The target is an Rpp14/Pop5 family protein from Cryptosporidium. Its binding site runs along a helix near the C-terminus and spreads onto neighbouring strands and loops, mixing hydrophobic patches with charged side chains. All structures and binding outcomes described here come from computation, not measurement.

Target sequence: MRRKSRWFLISIPKDTHATESQFREIFSKTMNDLFGVVSYLYTIKIIYLSVKFGYMIINCNREISNYVRLCTALASVSEEEKIPCRVVHCSGTLCSIQKVLTDILVNERILSDE

The starting design is a 63-residue helical minibinder: PSKEELIKLKDKIVNAPPNLGFWKQLFKEVKELIEEDDSDLLKSILKLVELQIEDLEEEEEEN

A model of the two together, with the target as the first chain:
Amino acid sequence: MRRKSRWFLISIPKDTHATESQFREIFSKTMNDLFGVVSYLYTIKIIYLSVKFGYMIINCNREISNYVRLCTALASVSEEEKIPCRVVHCSGTLCSIQKVLTDILVNERILSDE
Amino acid sequence: PSKEELIKLKDKIVNAPPNLGFWKQLFKEVKELIEEDDSDLLKSILKLVELQIEDLEEEEEEN
Repeated sequence: MRRKSRWFLISIPKDTHATESQFREIFSKTMNDLFGVVSYLYTIKIIYLSVKFGYMIINCNREISNYVRLCTALASVSEEEKIPCRVVHCSGTLCSIQKVLTDILVNERILSDE
Repeated sequence: PSKEELIKLKDKIVNAPPNLGFWKQLFKEVKELIEEDDSDLLKSILKLVELQIEDLEEEEEEN
């Protein structure tokens, strides 16, 4: 077929002041520290971010998926900004990721309405 | 939207085939629900459906 992607569902704190650009900066810094100028060969995309619901979806090249996990862990323990993030689900397809997220969001709404 | 409506929508999405026509119909259904009851949850679901449509459209272009 063609080069493989990985999709990540990541939980983030709902009350955080963190922005999409802060997450991009953390990931870019980490990748640049690991690969230097060749980091431009690898793409990490934030496809969905909701601070209100506390989730984001990231797409990346399959071969760097372990580095996305590292970036997420480093965001949680950063001395400058501690953003407690956790990988909830990882998949080769967006379909699997969004189905998991939709289930989570609907169940959370139903529980809060009771 | 009611709890029952949200559960029905979730079940449709969770069981949805990778078919562009089906996902475009889901987009219309969610949009109609938003027009009745504008909620942030439905807006997030609409965005996720939109992302799936874009992904399916990219797959069709490959062929």

The binder's first helix follows the target helix, with I7 against target I110 and K10 in a salt bridge with target D103. Its third helix sets L41 against target L105 and R109, and L48 and L51 against target Y48. Each design below applies swaps to the baseline, meaning the best binder so far.

Q: What does K3N/W23S do to the starting design?

A: The pair is expected to help, and it becomes the baseline. In the first helix, N3 keeps the contact with target I110 but gives up the lysine's salt bridge to target E114. In the second, W23 rests on target Q98, whereas the small serine makes no lasting contact. Since both swaps remove interactions, the contacts do not explain the gain.

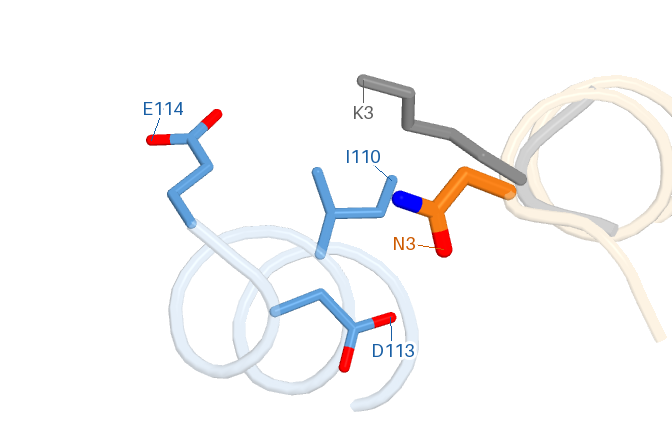
K3N beside target I110, D113 and E114, with the old side chain gray, the new one orange and target residues blue. Only one of the repeated predictions is pictured each time, with dashes for its possible hydrogen bonds; only those that persist from model to model count as bonds in the text.

Q: How does I7V/Q52E compare with this baseline?

A: Predicted binding is about the same, so neither swap is kept. The shorter V7 only grazes target I110 and V106. In the third helix, E52 stays against target C95 but trades a hydrogen bond to that residue's backbone for one to target Q98, while binder I45 gains contact with target T102. The gains and losses may offset each other.

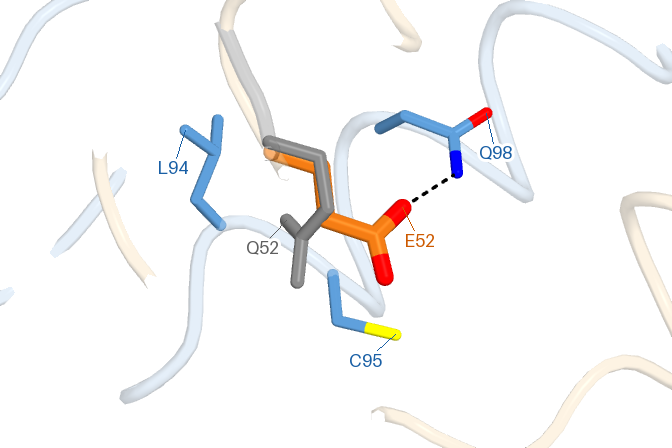
Q52E near target L94, C95 and Q98.

Q: What happens with K10L/P18L/L41I?

A: This design is expected to be a far weaker binder and is dropped. It cannot be placed reliably on the target, so only the old contacts offer clues. K10 lies along target T102, D103 and V106, L41 meets target L105 and R109, and loop residue P18 brushes target C95. Leucine cannot replace the salt bridge to target D103, a plausible cause, though the other swaps may contribute.

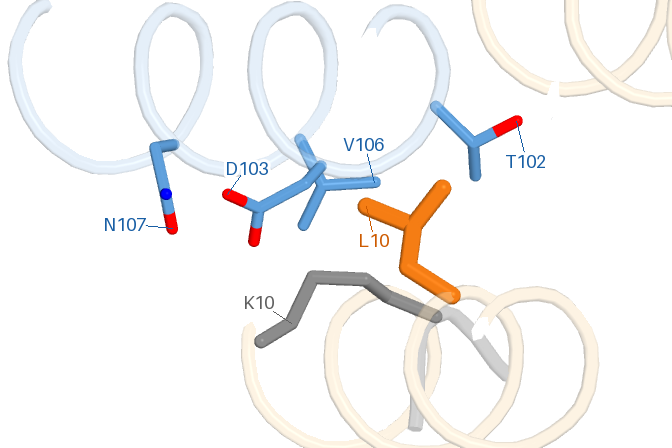
K10L laid onto the earlier design's pose, with target T102, D103, V106 and N107.

Q: What about S44N/I45L in the third helix?

A: Little change in binding is predicted, and the baseline stands. N44 keeps the serine's contact with target F53 and also reaches target Y48, forming a hydrogen bond. L45 sits more firmly on target T102 than isoleucine does. Binder K47, however, loses its contact with target Y48, which may cancel any benefit.

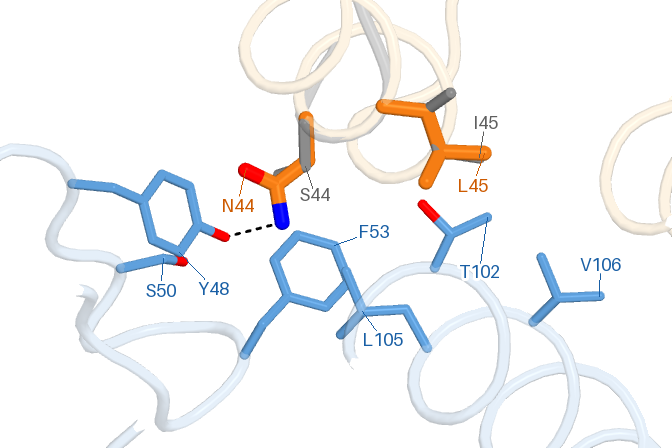
S44N/I45L among target Y48, F53, T102, L105 and V106.

Q: How does N3R/K47R/D55E fare?

A: It is expected to neither help nor hurt, and is set aside. The binder's new R3 and R47 keep the existing contacts with target I110 and Y48, respectively. Farther along the third helix, the longer E55 retains target L94, reaches target W7 and forms a salt bridge with target R2. Binder I45 also settles on target T102, so added contacts need not mean a better prediction.

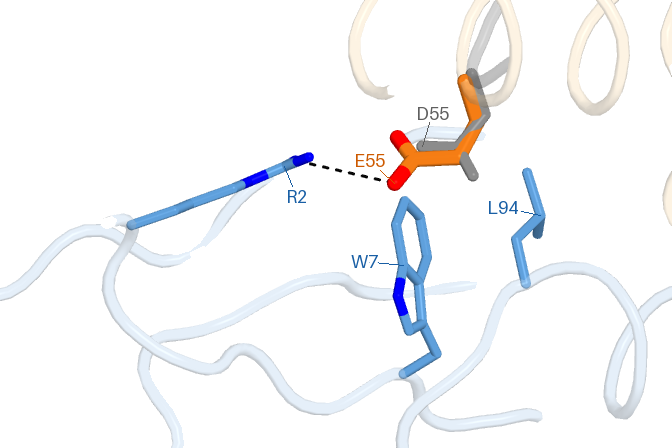
D55E with target R2, W7 and L94.

Q: And P18D/K47R/D55Q?

A: This combination is predicted to stabilize the complex, and all three swaps join the baseline. In the loop, D18 rests against target C95, which proline only brushes. R47 stays on target Y48, Q55 touches target W7 as well as L94, and binder I45 gains target T102.

The previous design shares K47R and most of these gains, which points toward D18 or the neutral amide at position 55. Glutamine may suit that hydrophobic patch better than a carboxylate, but no swap is tested alone.

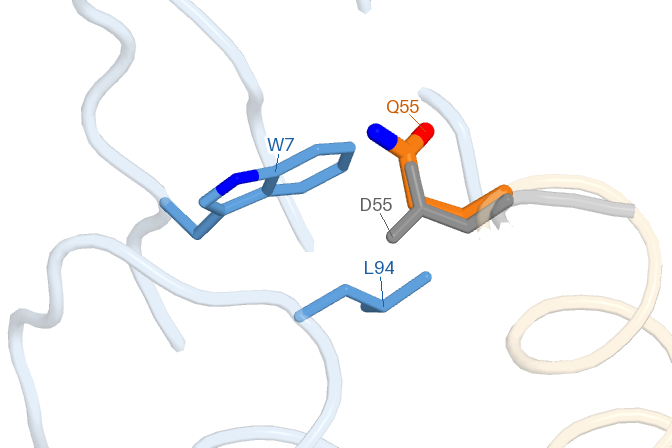
D55Q beside target W7 and L94.

Q: What is the effect of I13V/V14K/S44A?

A: The complex is predicted to be about as stable as before, so the baseline holds. In the first helix, V13 keeps target T102 and adds target K99, while K14 loses the backbone hydrogen bond that V14 makes to that lysine. Binder K10 exchanges its contact with target T102 for a hydrogen bond to target N107. A44 still meets target F53, suggesting that the serine hydroxyl is dispensable.

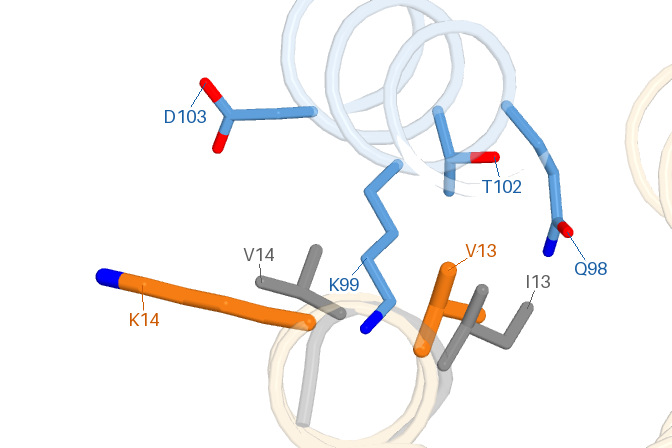
I13V/V14K facing target Q98, K99, T102 and D103.

Q: What follows from P1Y/K10W/S44D?

A: These swaps are predicted to destabilize the complex severely and are discarded. No dependable bound arrangement emerges. In the baseline, P1 only skims target R109, K10 pairs with target D103, and S44 lies against target F53. Tryptophan removes the charge pair and adds bulk, while aspartate would put a negative charge beside an aromatic ring. Either could be costly.

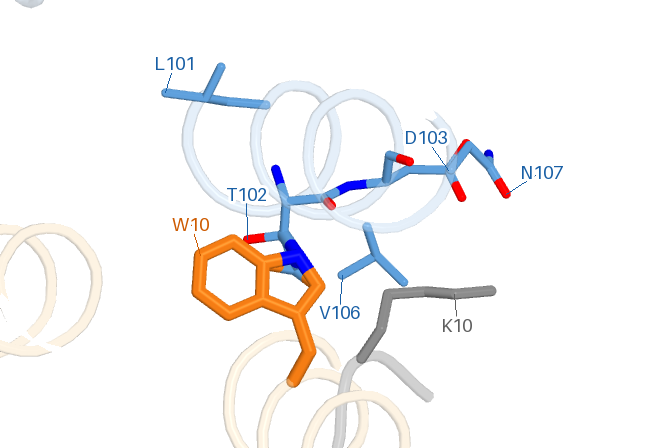
K10W with target L101, T102, D103, V106 and N107.

Q: What does Q25A/L26I do in the second helix?

A: It leaves expected binding essentially unchanged and is not carried forward. Neither position has a lasting contact with the target before or after, which probably explains the indifference.

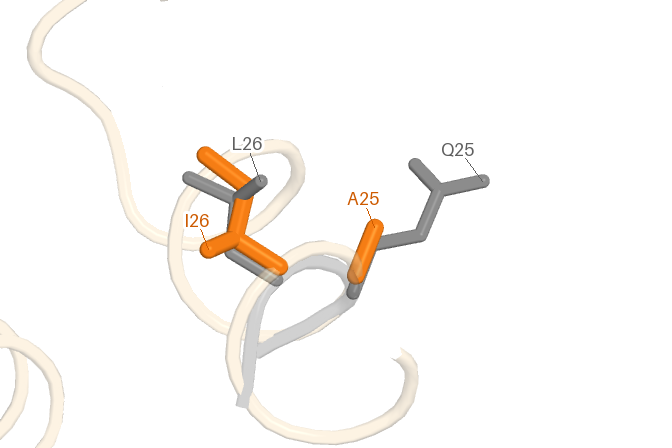
Q25A/L26I, with no target residue close enough to draw.

Q: How does V14K/S23Q/K31E turn out?

A: No clear difference in affinity is predicted, and the baseline remains. Q23 lets the second helix hydrogen bond to target Q98, while position 31 stays out of contact. Binder I13 and L51 also broaden their packing. Against that, position 14 loses its backbone hydrogen bond to target K99, binder Q52 loses its bond to target C95, and binder K10 and Q55 slip off target T102 and L94, respectively. This looks like an even trade.

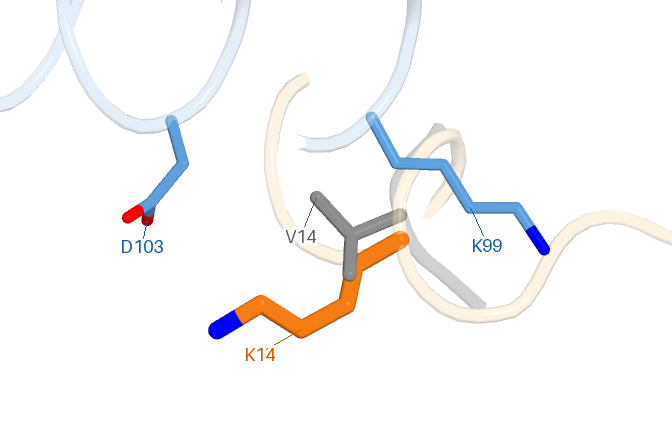
V14K near target K99 and D103.

Q: What comes of I13V/E58K?

A: The design is expected to bind about as well as the baseline, which it does not replace. V13 preserves the contact with target T102, although binder K10 loses its own. In the third helix, position 58 goes from having no steady partner to placing a positive charge near target K45. Any repulsion there appears to matter little.

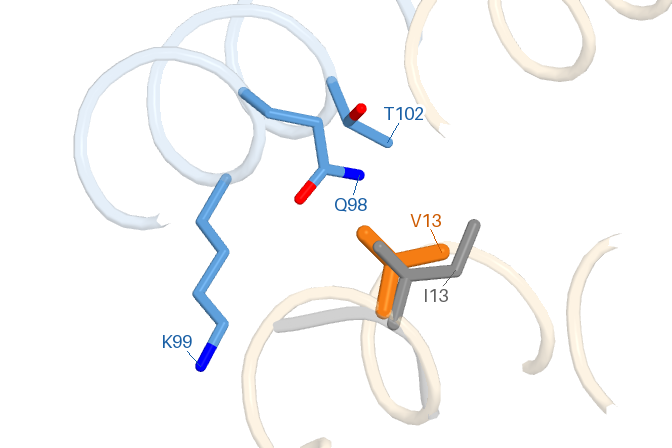
I13V alongside target Q98, K99 and T102.

Q: What if the swaps are I13A/V14L/E62Y?

A: They are expected to hurt and are not kept. L14 retains the backbone hydrogen bond and adds packing on target K99 and D103. But A13 scarcely reaches target T102, and binder K10 and I45 lose that threonine too. Near the binder's C-terminus, Y62 gives up a salt bridge with target R3 and only grazes target R2. Since valine is tolerated at position 13, alanine may simply be too small, though the lost salt bridge could also be responsible.

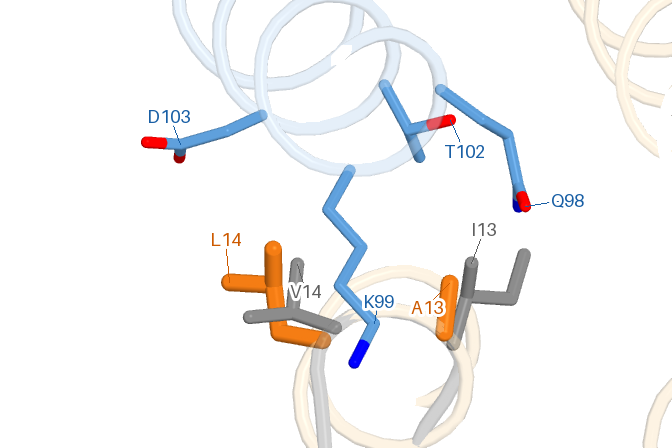
I13A/V14L opposite target Q98, K99, T102 and D103.

Q: Where does D18I/L51F lead?

A: A much weaker binder is expected, so the baseline stays. I18 still touches target C95. F51 keeps target Y48 and adds target I47, and binder I13 gains target Q98, so the contacts alone do not account for the drop. A rigid ring may fit poorly against the target strand, or the loop may disfavor a hydrophobic residue in place of aspartate.

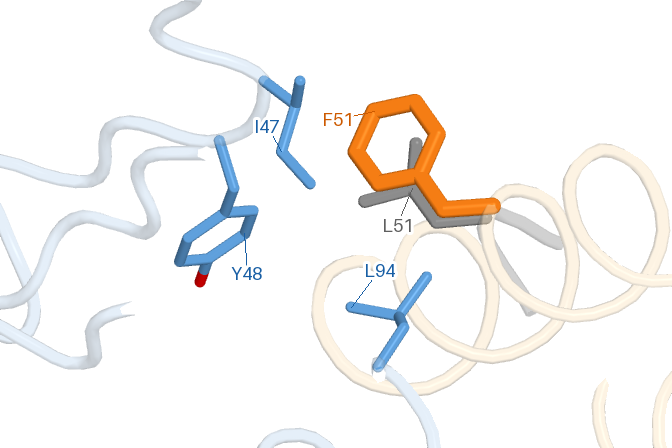
L51F with target I47, Y48 and L94.

Q: How do I13V/S23Q behave as a pair?

A: Their predicted effect is neutral, and neither is adopted. V13 keeps target T102, while target Q98 gains a hydrogen bond from binder Q23 and packing from binder V13 and Q52. Meanwhile, binder K10 leaves target T102, and Q52 loses its hydrogen bond to the backbone of target C95. Both designs with Q23 lose that bond, hinting that one interaction comes at the other's expense.

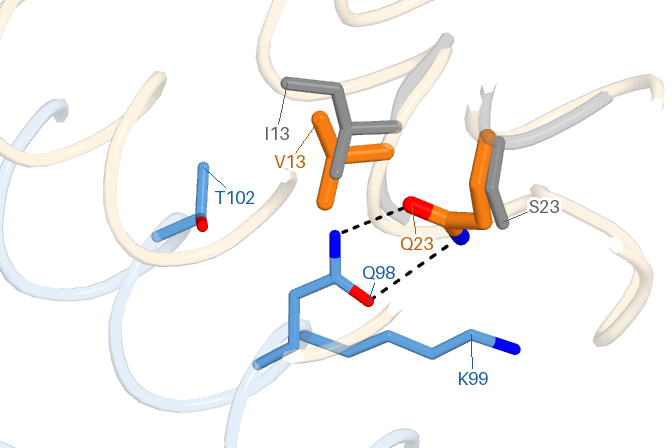
I13V/S23Q around target Q98, K99 and T102.

Q: What does P1E/K10Q do?

A: It is predicted to destabilize the complex and is left behind. At the binder's N-terminus, E1 turns a faint contact with target R109 into a salt bridge. Q10 keeps target V106 and hydrogen bonds to target D103 and N107, but loses the lysine's salt bridge and its packing on target T102 and D103. Neutral hydrogen bonds seem a poor substitute, although an effect of E1 cannot be excluded.

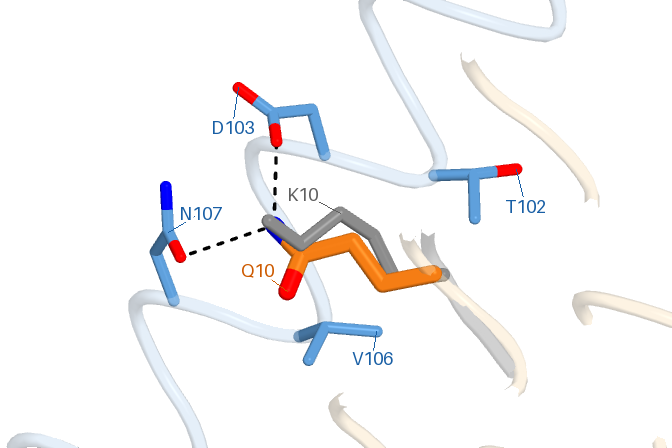
K10Q beside target T102, D103, V106 and N107.

Q: What is the result of L41F/V49Y/L51F?

A: These third-helix swaps are expected to hurt greatly and are rejected. F41 keeps target L105 but exchanges target R109 for F53 and V106. Y49 rests on target Q98, which valine hardly reaches, and F51 shifts from target Y48 to I47. Other contacts appear, including a salt bridge from binder D18 to target K99, but binder V14, I45 and R47 lose their holds on target K99, T102 and Y48, respectively. Three new rings probably crowd the interface and shift the binder.

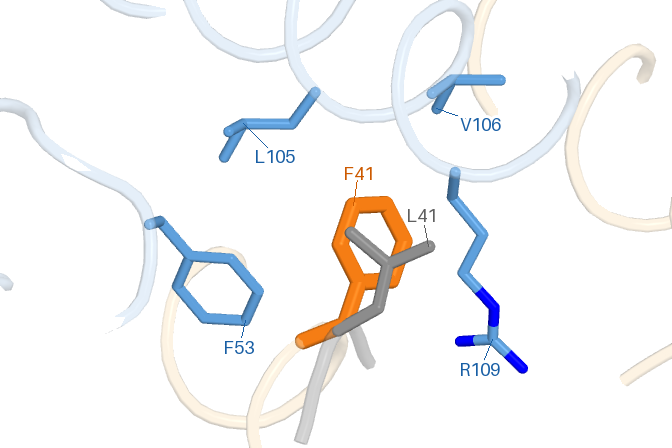
L41F among target F53, L105, V106 and R109.

The best design overall carries K3N/P18D/W23S/K47R/D55Q. It is expected to be a stronger binder than the starting design, and its interface is modelled with confidence.

Final sequence: PSNEELIKLKDKIVNAPDNLGFSKQLFKEVKELIEEDDSDLLKSILRLVELQIEQLEEEEEEN

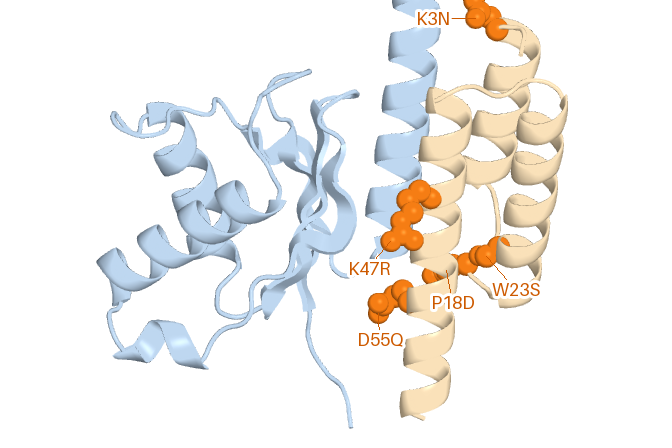
The whole final complex, with the target pale blue, the binder pale orange and side chains that differ from the start as orange spheres.

The predictions favor a binder that holds this target with its first and third helices. In the first, the clearest preference is lysine at position 10, which offers a charge to target D103 and a long aliphatic stem to target V106. Every design replacing it fares worse, though each includes other swaps. Position 13 suits isoleucine or valine against target T102, and positions 3 and 7 cover target I110 with some freedom.

In the third helix, the favored design keeps leucines at 41, 48 and 51 against target L105, L101 and Y48, although position 48 is never varied. Position 44 accepts small or modest neutral side chains beside target F53. Acidic residues at 40 and 62 pair with target K52 and R3. Glutamine at 55, against target W7 and L94, is favored together with arginine at 47 and aspartate at loop position 18. The second helix appears to need no direct contact.

The changes to avoid, all inferred from combined swaps, are removing the charge at position 10, shrinking 13 to alanine while losing the acid at 62, charging position 44, and putting aromatic rings in place of the leucines at 41 and 51. Against this target, the predictions favor preserving the lysine's charge pair and the aliphatic fit over simply adding contacts.